The target is an AIG2-like family protein from Erythrobacteraceae.

Target sequence: MSRFLFFYGVLIGDIAPPPVQRLLAGIGPGRPATVTGTLYAVDDPAGAHPALVAGGGTVKGMLYAAGSVDLAALDAFEGEDYARTPVVAQCGGERIEAQAYLWIAPTDGLEPIPDGDFARWLSASGRPPIGH

Starting binder: REYLPYFLAFLPTASEKELEESVEYYAKELEKLEAAGNPENEEAIRRASMYYRLAQKYLDLKRQ

All structures and outcomes here are computed, with each effect judged by comparing predicted interfaces and nothing measured.

Trial 1 makes R1->P at the binder's N-terminus and comes out ahead of the start in the prediction. Arginine lies against target F77 and E78, whereas proline packs with H49, F77, Y82 and I130, a largely aromatic and aliphatic patch that plausibly suits a compact, nonpolar ring. Binder E2 and Y26 gain hydrogen bonds to the backbone of target F77 and G131, while binder E40 and N41 lose theirs to R127. This variant becomes the reference, the best design so far, on which further replacements are made.

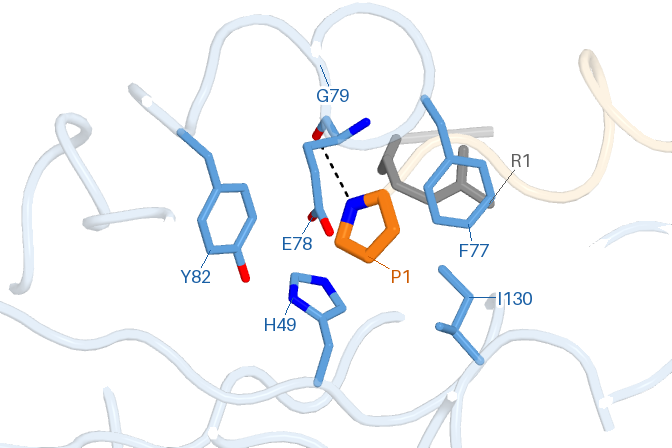
R1->P beside target H49, F77, Y82 and I130, with the old side chain gray, the new one orange and target residues blue. Only one of the repeated predictions is pictured each time, with dashes for its possible hydrogen bonds; the description keeps to bonds found in a majority of the models.

In trial 2, R47->M in the binder's third helix brings a large predicted loss. Arginine hydrogen-bonds to the backbone of target P45 and A46, which methionine's side chain cannot do. Those bonds may matter at this stage, but the variant has no reliable pose in which to check.

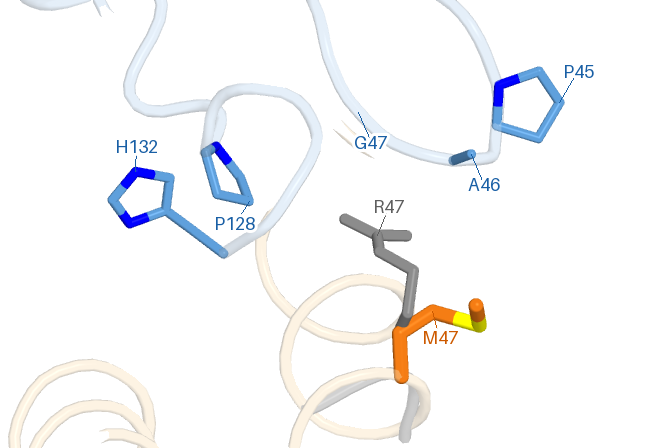
R47->M overlaid on the reference pose, near target P45 and A46.

Trial 3, E2->N + Y25->F, is favored by the calculation. Binder N2 keeps the backbone-to-backbone bond with target F77 and adds a hydrogen bond to the backbone of A76. In the second helix, F25 still rests on target A16, P17 and P18, and packs against H132 where tyrosine formed a hydrogen bond. Either replacement could be responsible, and both enter the reference.

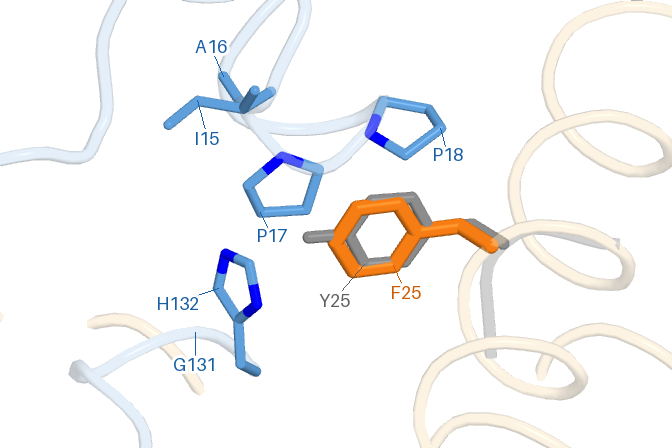
Y25->F among target A16, P17, P18 and H132.

With Y26->W in the second helix, trial 4 ranks far worse. Tyrosine hydrogen-bonds to the backbone of target G131 and lies against H132. Tryptophan reaches P17 and H132 but loses that bond, and binder Y6 and R47 also lose their bonds to the target backbone. The bulkier ring may shift the binder, at a cost that renewed bonds from binder E40 and N41 do not cover.

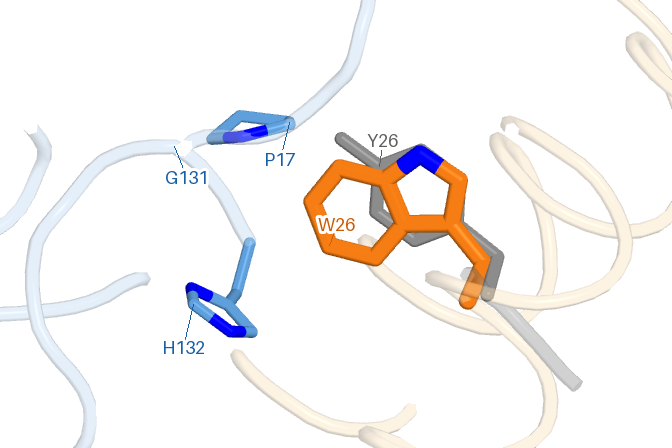
Y26->W with target P17, G131 and H132.

Trial 5 tries S15->M in the loop after the first helix, and predicted affinity decreases sharply. Serine only grazes target R22, and the variant cannot be placed with confidence, so the contacts offer no explanation.

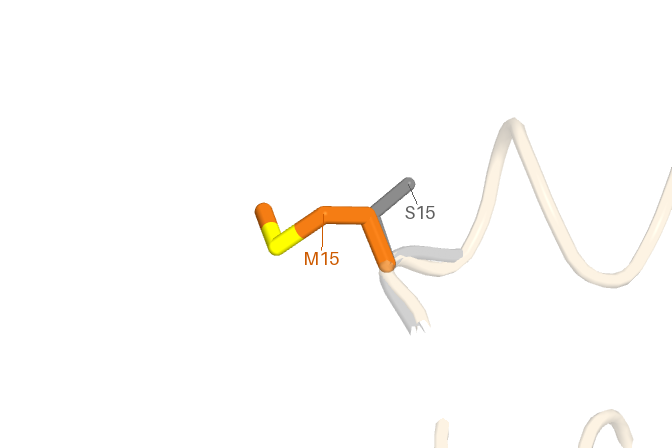
S15->M overlaid on the reference pose, with no target residue close enough to draw.

Y26->F, in trial 6, is strongly disfavored by the calculation and yields no dependable binding mode. Phenylalanine keeps the ring and lacks only the hydroxyl, which points to the hydrogen bond with target G131 as the important feature of this tyrosine.

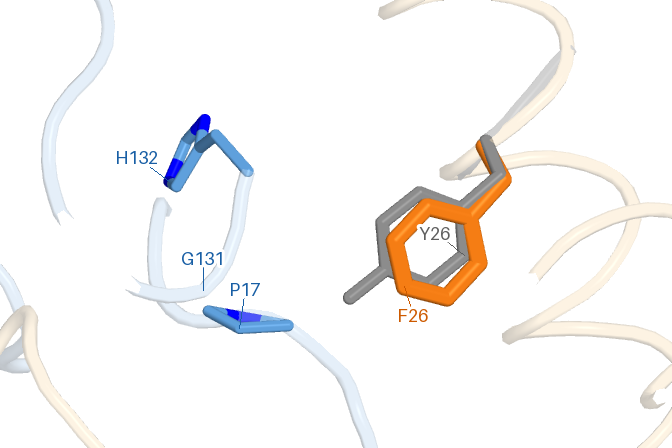
Y26->F overlaid on the reference pose, near target P17, G131 and H132.

Trial 7 makes E40->K in the loop before the third helix, for a predicted gain. Glutamate hardly reaches target R127, while K40 hydrogen-bonds to it through its own backbone, and binder N41 bonds to G126 and R127. Since the new bond at position 40 comes from the main chain, better seating of the loop is a plausible cause. Binder R47 gives up its bonds to target P45 and A46 in the process. K40 joins the reference.

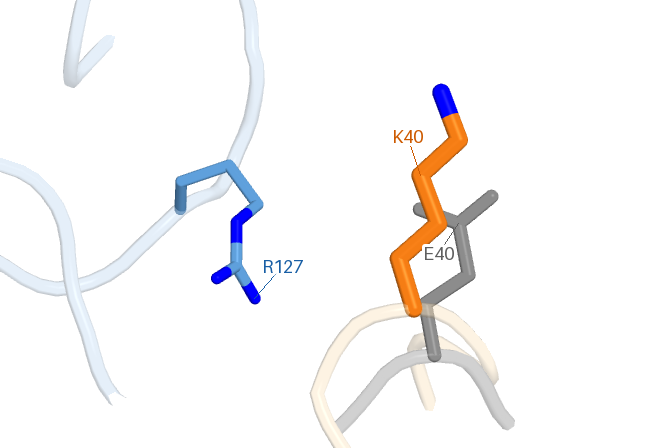
E40->K next to target R127.

In trial 8, E18->S + A48->L comes out far behind in the prediction, with no trustworthy pose. Serine cannot replace the salt bridge between binder E18 and target R22, and leucine adds bulk in the third helix where alanine just brushes target H132. The two effects cannot be separated.

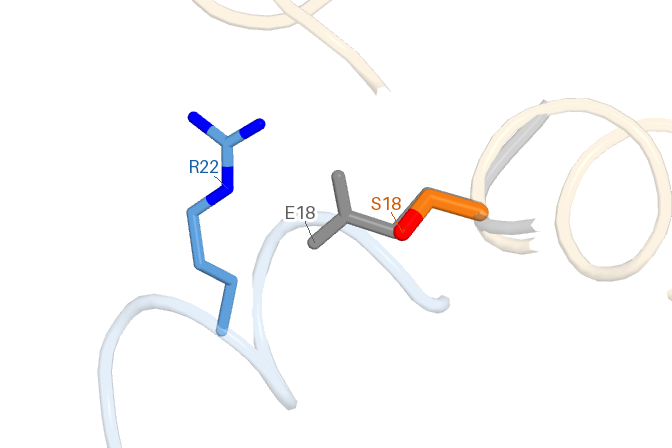
E18->S overlaid on the reference pose, near target R22.

Trial 9 changes the same second-helix position alone, E18->R, and the result is a large predicted loss. The variant's placement is uncertain, but a positive charge now stands where an acid paired with target R22. Together with the serine variant, this suggests that the salt bridge is valuable.

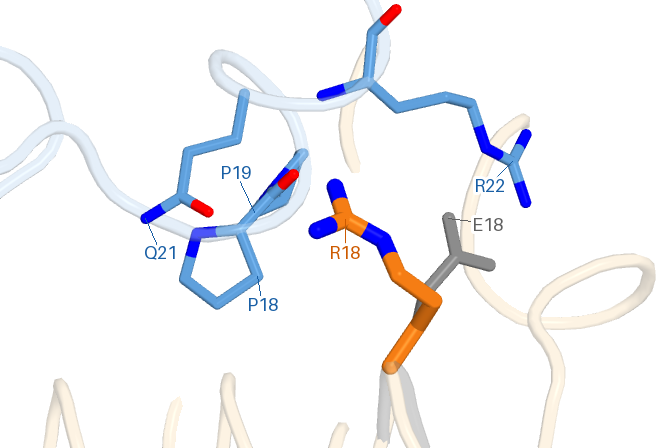
E18->R overlaid on the reference pose, near target P18, P19 and R22.

Trial 10 combines Y3->F + L11->V + R47->M and ranks better. In the first helix, F3 keeps tyrosine's packing with target P17, V20, F77 and G131, a mostly nonpolar site where the hydroxyl seems dispensable. Neither leucine nor valine at position 11 makes a lasting target contact. M47 rests on target A46 as arginine did, and may be tolerated now because the arginine bonds at stake in trial 2 are already gone. Binder E29 loses its hydrogen bond to target H132. The contacts do not reveal the source of the gain, and all three replacements are carried forward.

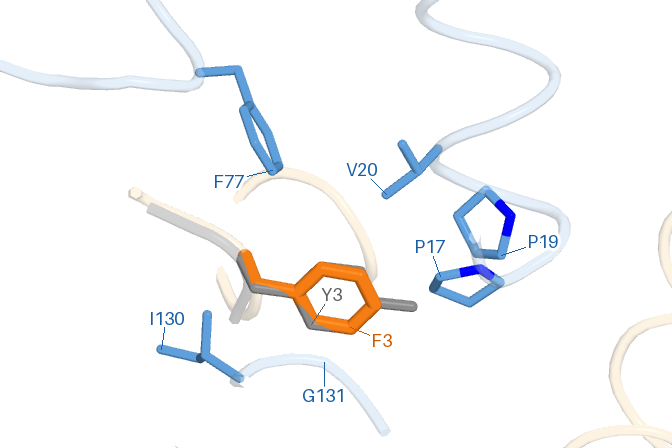
Y3->F among target P17, V20, F77 and G131.

For L8->N + E21->D in trial 11, predicted affinity decreases steeply and no pose is well defined. Binder L8 has no regular contact with the target, while E21 lies against target P18. A polar residue at position 8 might unsettle the first helix, or the shorter acid might fit less well, but neither is tested alone.

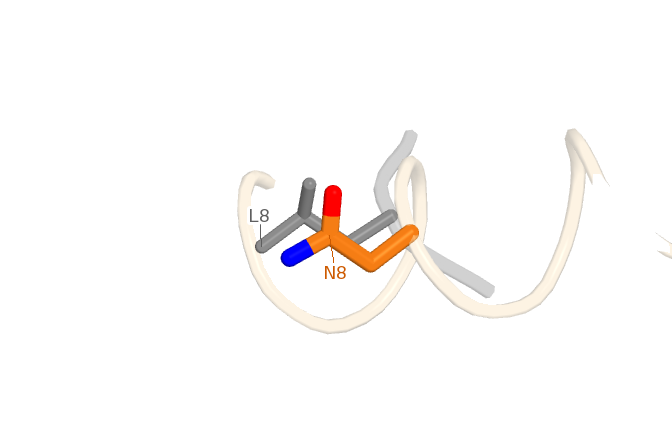
L8->N overlaid on the reference pose, with no target residue close enough to draw.

Trial 12, A9->S + T13->I + K32->R, ranks far worse and also lacks a reliable pose. Of the three binder positions, only T13, at the end of the first helix, steadily engages the target, hydrogen-bonding to R22 through both backbone and side chain. Isoleucine removes the hydroxyl, though the other replacements may contribute.

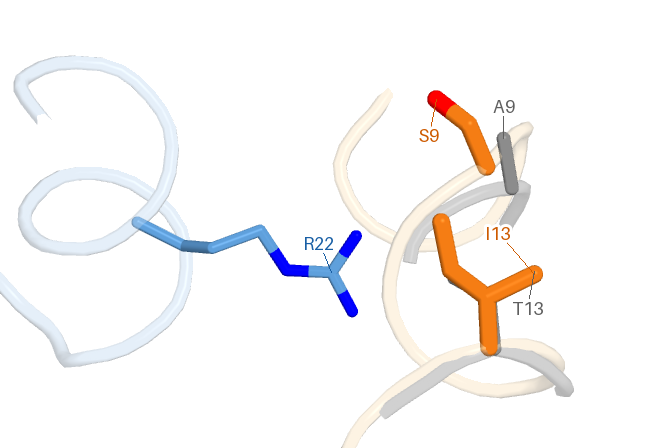
T13->I and A9->S overlaid on the reference pose, near target R22.

Trial 13 isolates T13->I, which the calculation strongly disfavors. The binding mode is again unresolved. This replacement is enough for a large loss in the current reference, possibly because target R22 loses a polar partner.

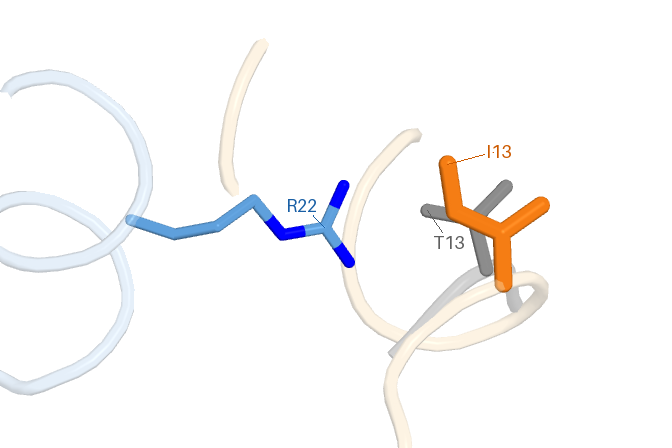
T13->I alone, overlaid on the reference pose near target R22.

In trial 14, Y26->N comes out far behind in the prediction. Asparagine can form hydrogen bonds but appears too short to reach: the bond to target G131 and the packing on G131 and H132 disappear, and binder M47 leaves target A46. Tyrosine seems to supply a combination of reach and hydroxyl that none of the three alternatives matches.

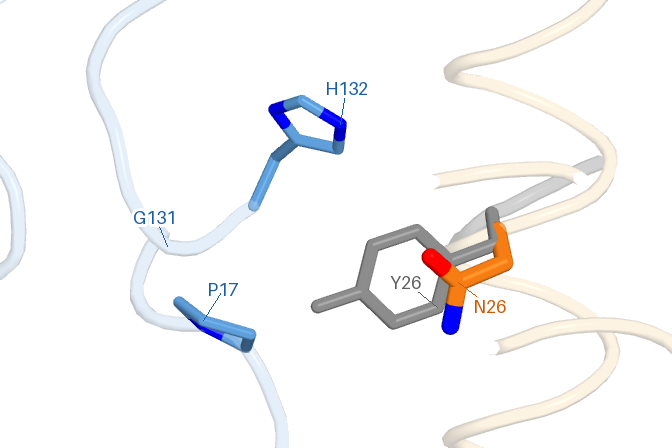
Y26->N with target P17, G131 and H132.

Trial 15, T13->I + E21->D + K32->R, ranks about level with the reference and is not kept. Binder I13 packs against target R22 without threonine's hydrogen bonds, D21 stays on target P18, and R32 comes just within reach of target P128. These contacts do not explain why T13->I is tolerated here, but the result shows that its penalty depends on context. It also makes L8->N the likelier problem in trial 11.

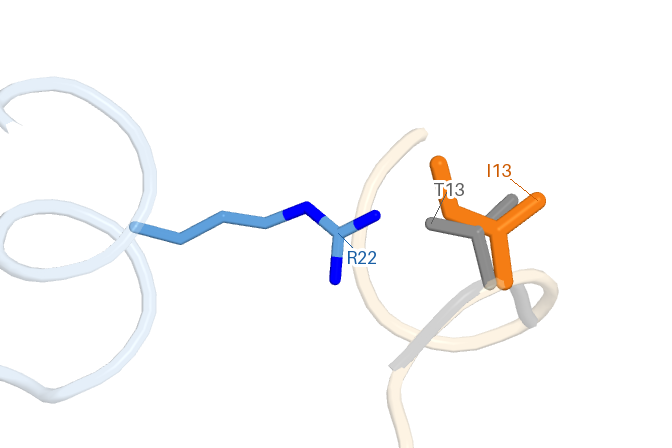
T13->I beside target R22.

E24->S, in trial 16, leaves predicted affinity essentially unchanged. Neither side chain at this second-helix position holds a contact with the target, which fits the neutral result, and the reference keeps E24.

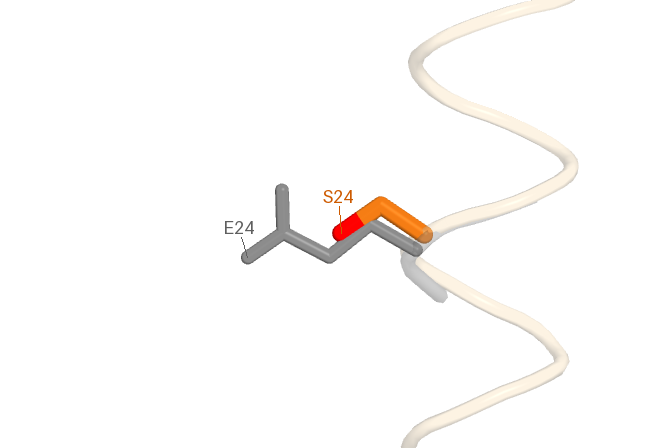
E24->S, with no target residue close enough to draw.

Trial 17 makes N38->I in the loop after the second helix, with no appreciable predicted gain or loss. Asparagine skims target S125 and G126, and isoleucine packs on G126. A little extra nonpolar contact with a glycine apparently adds little, and the replacement is dropped.

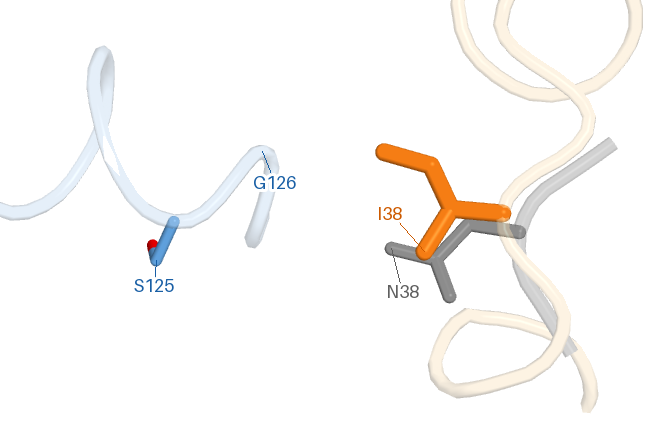
N38->I near target S125 and G126.

In trial 18, F10->L + E29->A + A44->R gives a large predicted loss and no credible pose. All three binder positions touch the target: F10 covers P18, P19 and R22, E29 lies against H132, and A44 packs on P128 while bonding backbone to backbone with P45. The first two replacements shrink packing side chains and the third may crowd a close approach, so any of them could be at fault.

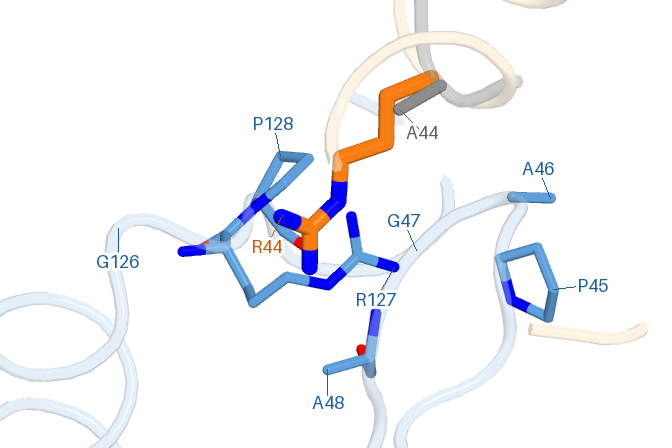
A44->R overlaid on the reference pose, near target P45, A46, R127 and P128.

The best design overall is that of trial 10, carrying R1->P + E2->N + Y3->F + L11->V + Y25->F + E40->K + R47->M. It ranks far better than the start, and its interface is predicted with confidence.

Final binder: PNFLPYFLAFVPTASEKELEESVEFYAKELEKLEAAGNPKNEEAIRMASMYYRLAQKYLDLKRQ

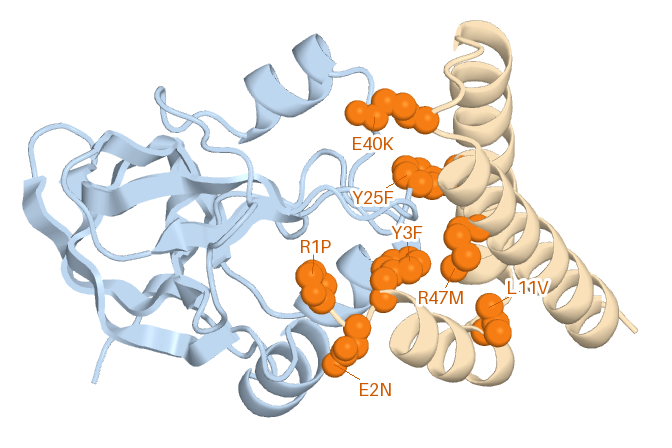
The final complex, with the target pale blue, the binder pale orange and the side chains that differ from the start as orange spheres.

Against this target, the predictions favor rings on its proline-rich and aromatic surfaces. Binder P1 sits on target H49, F77 and Y82, while binder F3, Y6, F7, F10 and F25 together cover the target's P17 to V20 stretch and its surroundings.

They also favor well-placed polar groups. Position 26 does best with tyrosine, bonded to the backbone of target G131. Target R22 is served by an acid at binder position 18 and, with some dependence on context, threonine at 13. Binder N2 bonds to the backbone of target A76 and F77, and binder K40 and N41 hold the target's G126 and R127, with K40 also forming a salt bridge to target D43 in the final model. Alanine at binder position 44 fits close to target P45 and P128, and methionine at 47 is accepted only in a variant whose parent has already lost the arginine's hydrogen bonds.

The calculation argues against replacing binder Y26, removing or reversing the charge at 18, and making T13->I on its own. Positions 24 and 38 tolerate the replacements tried, but S15->M shows that a residue with almost no target contact is not necessarily free to change.